Scientist: The surface this binder covers combines a loop rich in histidine and aromatic residues with a neighbouring patch of tyrosines and charged side chains. It belongs to the signal recognition particle 19 kDa protein from Euryarchaeota.

The target sequence is: MNPERTLYPCYFDGALTRSEGRRVPQDMARETPKTRAIHKAAKKSGLSARIEEDAHHPAFWWKQEGRVVIEWPGTKEELIKKIARKL

The starting minibinder, 74 residues long, is: MKVSEMIRILSDLKEKVENGDEEAIKYLKSEEGGIMMMDIADEVADMPPSPEKEEIEDLFKFFHEKKVFPGYPQ

In silico complex, binder last:
Amino acid sequence: MNPERTLYPCYFDGALTRSEGRRVPQDMARETPKTRAIHKAAKKSGLSARIEEDAHHPAFWWKQEGRVVIEWPGTKEELIKKIARKL
Amino acid sequence: MKVSEMIRILSDLKEKVENGDEEAIKYLKSEEGGIMMMDIADEVADMPPSPEKEEIEDLFKFFHEKKVFPGYPQ
């Protein structure tokens, strides 16, 4: 069974600094990334994924921007880069 | 990192912030401190629901209310 990794829009947000939650370099980031785009990128990559619309990142508990849960056997960092390339 | 270590680190920082420890506040607002805190938040985000997860999330709410994390200027 592959572990599930949670991906949040902040990981890909070009308006955020690394300490504000961006996990990709600026040149891989997007303006106002959304869970639907992340989910679509996961599907393009052949991954099993679902959207949880009412979720929040722990550091941004007041923002209910949702999350995408993806079955992924590698590291979360590998997954983040893989998804970013398909956004 | 173990959940107990994350709680210990965050609880220690909370106590320092409550006491006005300027070095702790400066650390939390620094790039290094912010990255460390976000790494903890990312690990907590993957945790299943539990009392420990709730405790850590409450600690993040504390830091936000004190305007020392996330993304607050020095």

Colleague: The structures and outcomes we discuss are a structural model's predictions, plausible but not confirmed by measurement.

Scientist: The first round changes V to A at position 44, in the binder's third helix. What happens?

Colleague: It scores above the start and becomes the working design. Alanine rests against target P58 just as valine does, and binder A41 now meets target A59. The smaller side chain may let the helix settle closer to the target's loop.

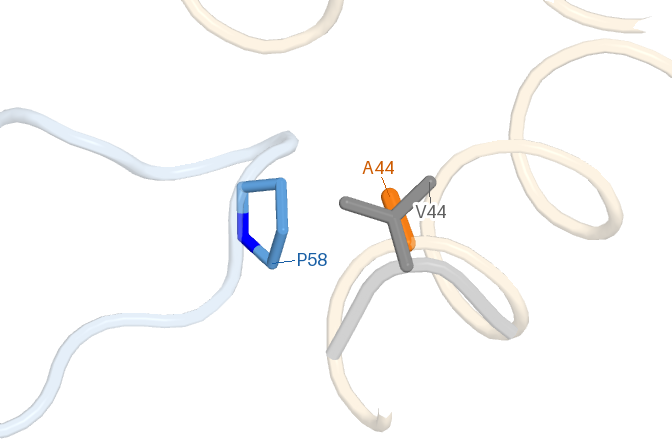
V to A at position 44 beside target P58, with the old side chain gray, the new one orange and target residues blue. Each close-up shows one of several predicted models, with close polar atoms joined by dashes; a bond that most other predictions lack is treated as absent in the text.

Scientist: What about D to L at position 46, in the same helix?

Colleague: That is a large predicted loss, so aspartate stays. D46 forms a hydrogen bond with target T6 and a salt bridge with target K76. Leucine's hydrocarbon side chain can make neither, which may be why the edited binder cannot be placed reliably.

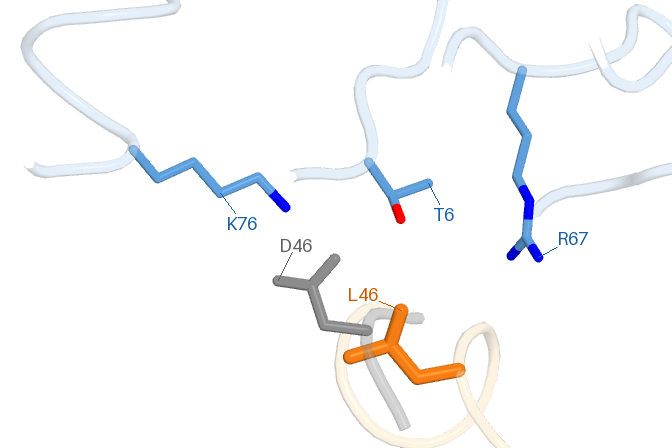
D to L at position 46, with target T6, R67 and K76.

Scientist: And K to L at position 61, in the fourth helix?

Colleague: It is inferior by the score and is dropped. Lysine lies against target W61, whereas the leucine version has no dependable pose. Lysine's long chain and positive tip can both suit an aromatic ring, so leucine may lack the reach or the charge.

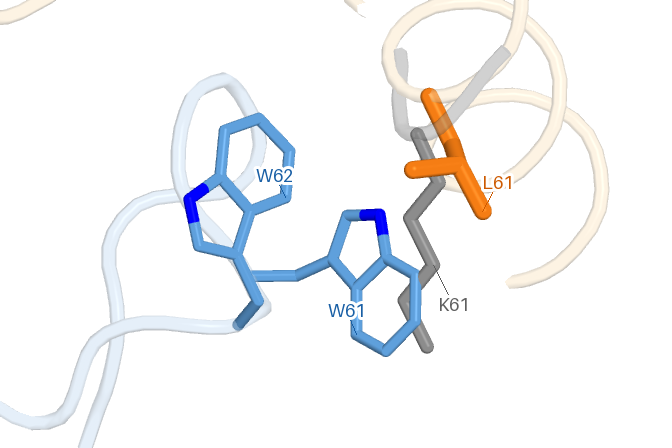
K to L at position 61, with target W61 and W62.

Scientist: How does Y to G at position 72, in the binder's tail loop, fare?

Colleague: It scores below the working design, which keeps tyrosine. Y72 packs against L16, E20, F60 and K63, apparently the binder's own residues, while glycine only grazes target W62. The interface shifts: binder P70 leaves target F60 and W62, and binder P73 meets target W61. Tyrosine probably helps hold the tail in position.

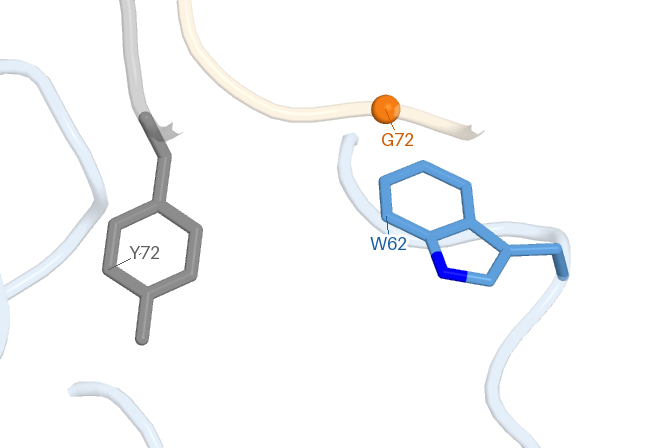
Y to G at position 72 near target W62, with the old binder laid onto the new pose.

Scientist: The next round puts I to Y at position 35, in the third helix. What is the result?

Colleague: A predicted loss, so isoleucine remains. It touches target R18 and S19, but tyrosine keeps only R18. Although binder A45 gains a backbone hydrogen bond to target Y8, the flat ring may fit this spot less well than a branched chain.

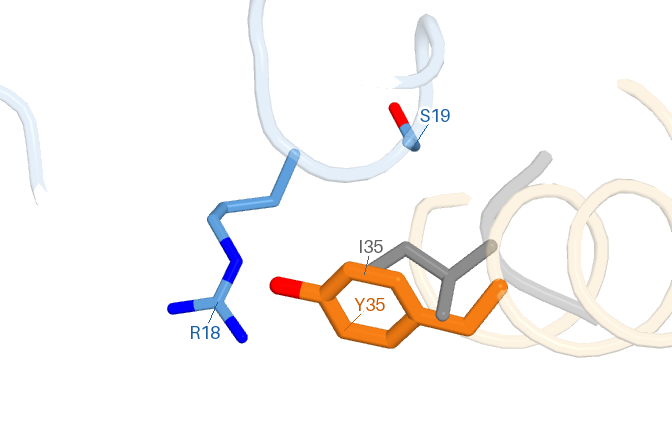
I to Y at position 35, with target R18 and S19.

Scientist: What does K to I at position 61 do?

Colleague: It scores below the working design and is set aside. No trustworthy pose emerges to show what replaces lysine's contact with target W61. Taken with leucine, this suggests that hydrophobicity alone is not enough here.

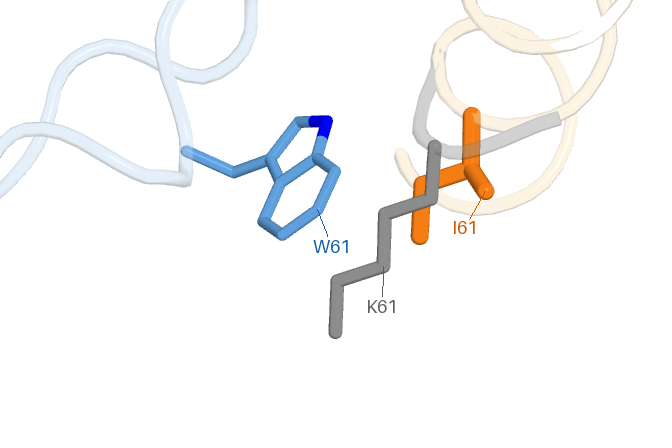
K to I at position 61, with target W61.

Scientist: And E to F at position 65, further along the fourth helix?

Colleague: That is a predicted gain, and it is carried forward. Glutamate has no consistent partner on the target, while phenylalanine lies against target W61. A broad nonpolar ring plausibly covers the tryptophan better than a carboxylate, which prefers water.

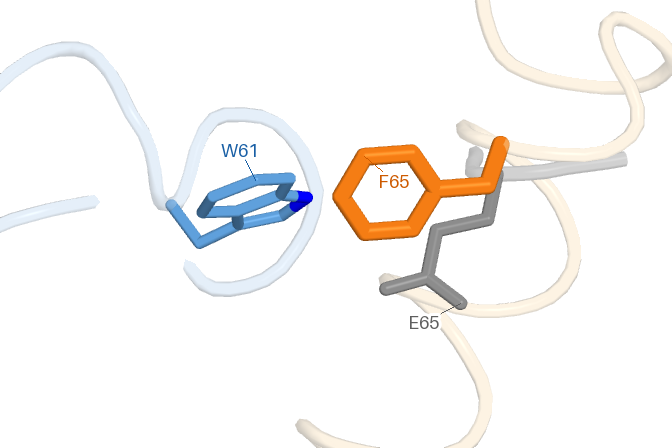
E to F at position 65, with target W61.

Scientist: Back in the third helix, what comes of D to H at position 42?

Colleague: It is far superior by the score and joins the working design. Aspartate hydrogen-bonds to target Y11 and H57 and forms a salt bridge with target R23. Histidine keeps the H57 bond and nestles against target Y11, G21 and R23. Binder M38 also reaches target S19, and binder E57 meets target H56. A ring that both packs and hydrogen-bonds seems worth more here than the salt bridge.

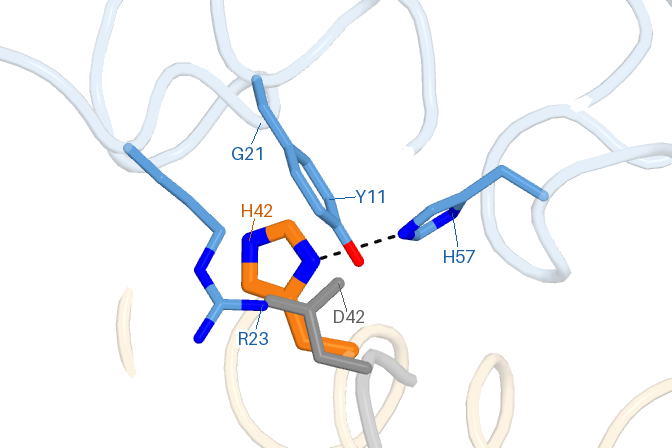
D to H at position 42, with target Y11, G21, R23 and H57.

Scientist: How about D to H at position 46?

Colleague: It scores far below the working design and is rejected. The binder's placement becomes uncertain. Histidine can hydrogen-bond, but it lacks a negative charge for target K76 and may not meet target T6 as aspartate does.

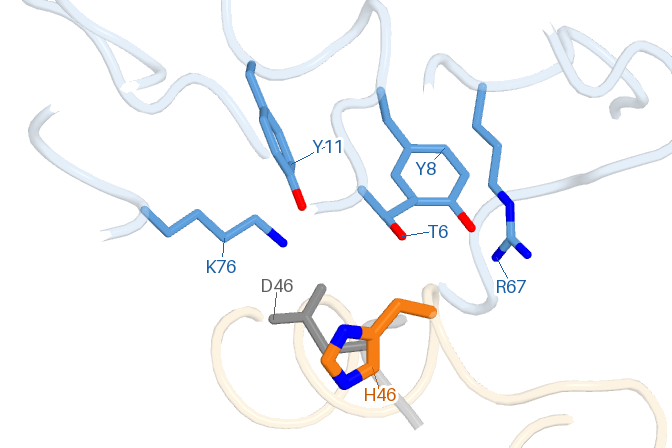
D to H at position 46, with target T6, Y8, Y11, R67 and K76.

Scientist: Next door, what follows from A to D at position 45?

Colleague: A large predicted loss, so alanine stays. A45 sits against target Y8 and P58, with a backbone hydrogen bond to Y8. The aspartate version finds no convincing pose, perhaps because it forces a charge into a snug space.

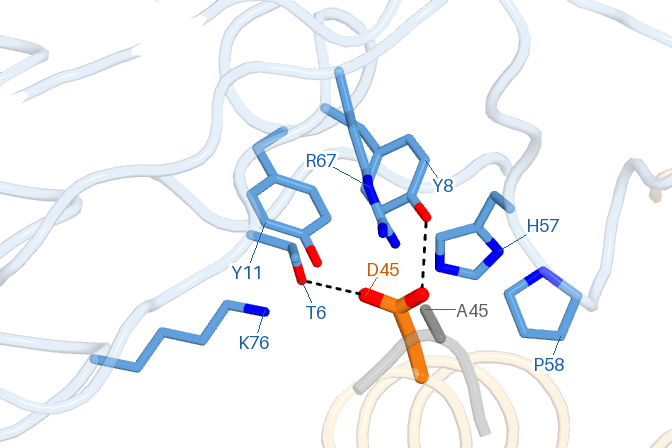
A to D at position 45, with target residues including Y8, P58 and R67.

Scientist: This round has M to Q at position 38, also in the third helix. How does it compare?

Colleague: It is far inferior by the score, and methionine is retained. M38 spans target S19, E20, G21, A59 and F60. Glutamine keeps the first three and hydrogen-bonds to the S19 backbone, but lets go of A59 and F60, while binder A44 leaves target P58. Its polar amide appears to suit that nonpolar stretch of loop poorly.

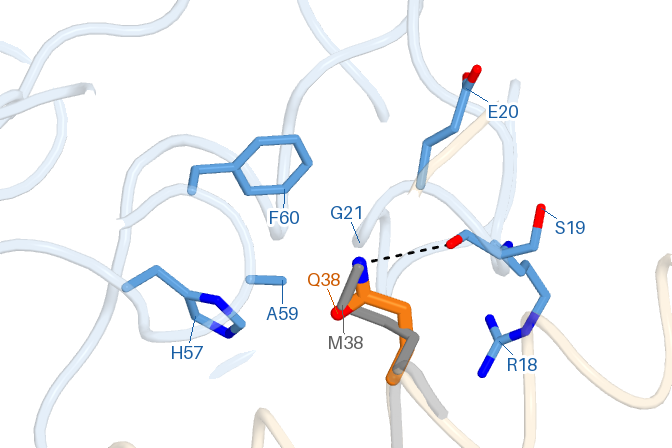
M to Q at position 38, with target residues including S19, E20, G21, A59 and F60.

Scientist: What about F to W at position 60, in the binder's fourth helix?

Colleague: The predicted loss is large, and the edit is dropped. Phenylalanine only brushes target P58 and W61. Tryptophan reaches target A59, but binder A41 loses that same partner, binder M38 loses target F60, and binder E57 loses target H56. The bigger ring may crowd out its neighbours.

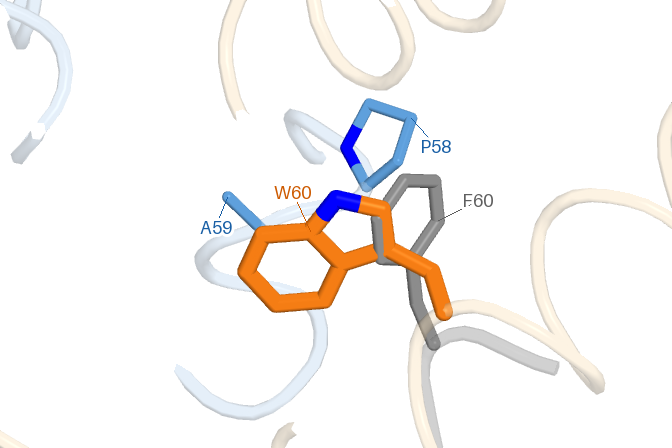
F to W at position 60, with target P58 and A59.

Scientist: And A to R at position 44?

Colleague: It scores far below the working design, so alanine remains. Arginine gives up the contact with target P58 without finding a stable replacement. Some contacts form elsewhere, but binder A45 loses its backbone bond to target Y8. Across alanine, valine and arginine, this position seems to favor the smallest side chain.

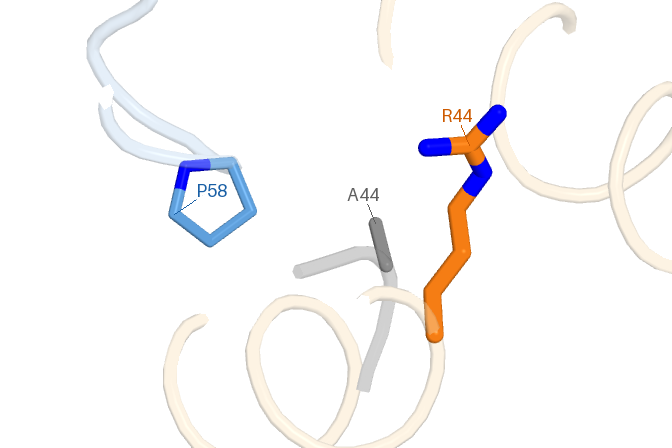
A to R at position 44, with target P58.

Scientist: Where does F to L at position 60 land?

Colleague: About level by the score, leaving the working design unchanged. Leucine turns a glancing contact with target P58 into real packing, but binder A41 and E57 lose their packing against target A59 and H56, respectively. Those effects may cancel.

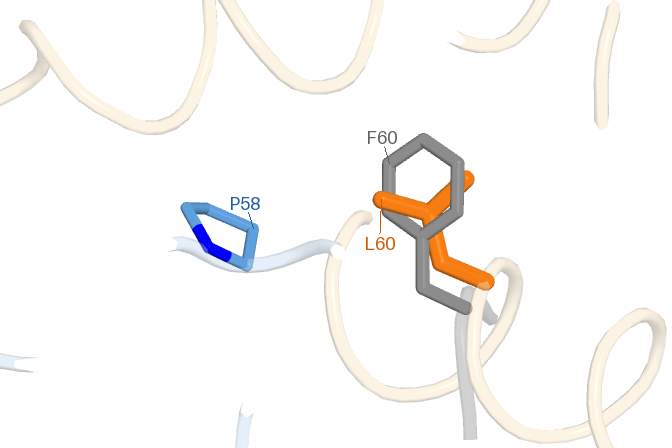
F to L at position 60, with target P58.

Scientist: What happens with E to D at position 31, early in the third helix?

Colleague: There is essentially no predicted change, and glutamate stays. Either acid just skims target S19, so shortening the side chain while keeping its charge probably disturbs little.

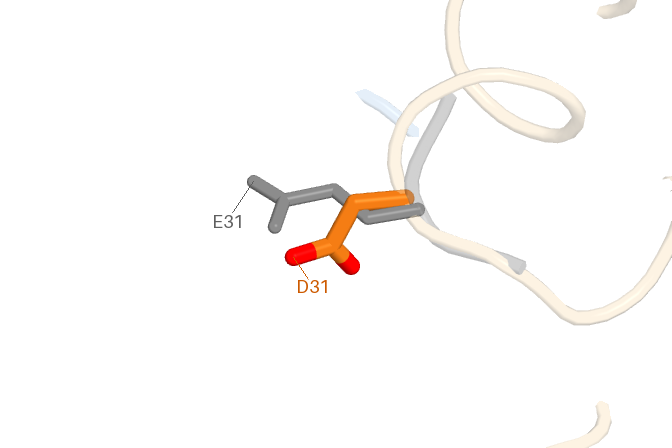
E to D at position 31, with no target residue close enough to draw.

Scientist: And F to Y at position 60?

Colleague: It scores about the same, so phenylalanine is kept. Tyrosine likewise brushes target P58 and W61, and lightly touches target A59. Its added hydroxyl seems to find nothing useful to do.

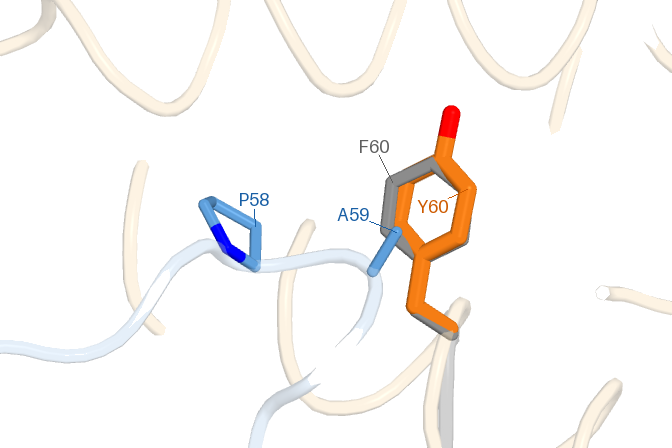
F to Y at position 60, with target P58 and A59.

Scientist: How does the round with H to F at position 42 turn out?

Colleague: It is far inferior by the score, and histidine stays. Phenylalanine still touches target Y11 and R23, but trades target G21 and H57 for K76, E77 and I80. Despite new polar contacts elsewhere, binder A45 and E57 lose their hydrogen bonds to target Y8 and H56. Both aspartate and histidine bond to target H57, so that link may keep the helix aligned.

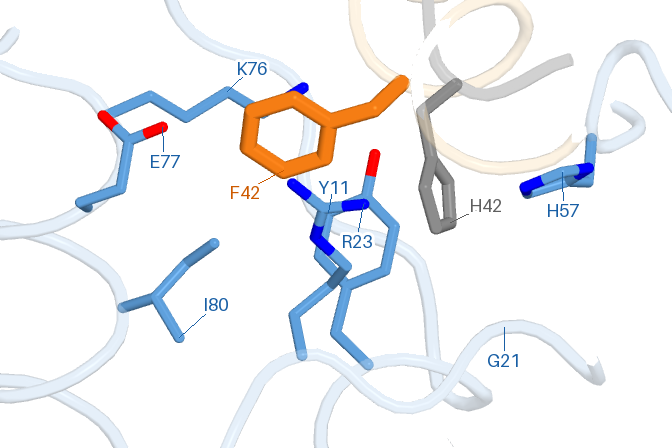
H to F at position 42, with target Y11, G21, R23, H57, K76, E77 and I80.

Scientist: What does A to W at position 45 bring?

Colleague: A large predicted loss, so it is discarded. Alanine fits closely against target Y8 and P58, whereas the tryptophan version has no reliable placement. As with aspartate, there is probably too little room.

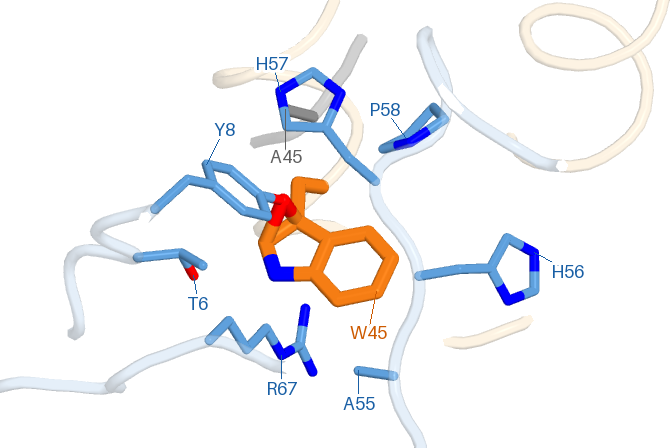
A to W at position 45, with target residues including Y8, H57 and P58.

Scientist: And K to P at position 66, in the fourth helix?

Colleague: It scores far below the working design and is not kept. Lysine has no lasting target contact, while proline meets target A59, F60 and W62, and binder F65 gains contacts too. Yet binder M38, E57 and H64 lose their packing against target F60, H56 and W61, respectively. Proline lacks the backbone hydrogen a helix needs, so the new contacts may reflect distortion.

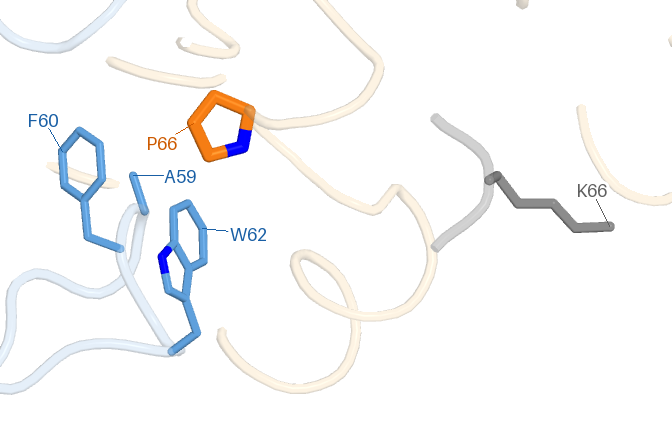
K to P at position 66 near target A59, F60 and W62, with the old binder laid onto the new pose.

Scientist: Which design is best overall?

Colleague: The one combining V to A at position 44, E to F at position 65 and D to H at position 42. It scores far above the start, and its interface is predicted with confidence.

Its sequence is: MKVSEMIRILSDLKEKVENGDEEAIKYLKSEEGGIMMMDIAHEAADMPPSPEKEEIEDLFKFFHFKKVFPGYPQ

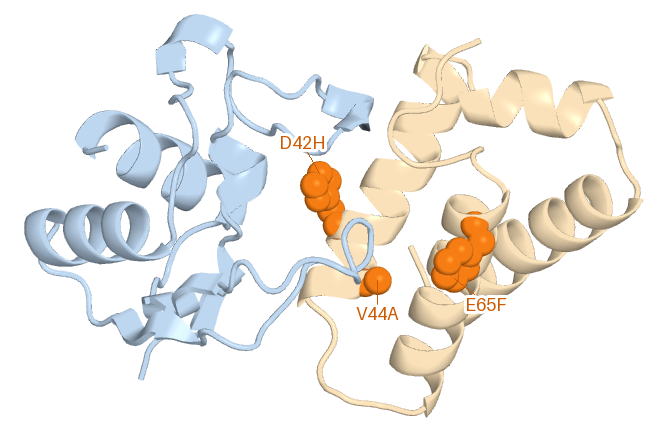
The whole final complex, with the target pale blue, the binder pale orange and side chains that differ from the start as orange spheres.

Scientist: So what does this target want from a binder?

Colleague: The predictions favor a closely fitted third helix. That means small alanines at 44 and 45 against target P58, a flexible nonpolar methionine at 38, and isoleucine at 35 beside target S19. Position 42 does best with histidine, which packs while hydrogen-bonding to target H57, and position 46 with aspartate facing target T6 and K76. Further along, binder K61, H64 and aromatic F65 cover target W61, while binder P70 rests on target F60 and W62, probably supported by binder Y72.

Binder position 31 tolerates either acid, and position 60 accepts leucine or tyrosine but not tryptophan. The predictions argue against bulk or charge at 44 and 45, a polar amide at 38, a ring without hydrogen bonding at 42, losing the acid at 46, branched hydrophobic residues at 61, and proline at 66.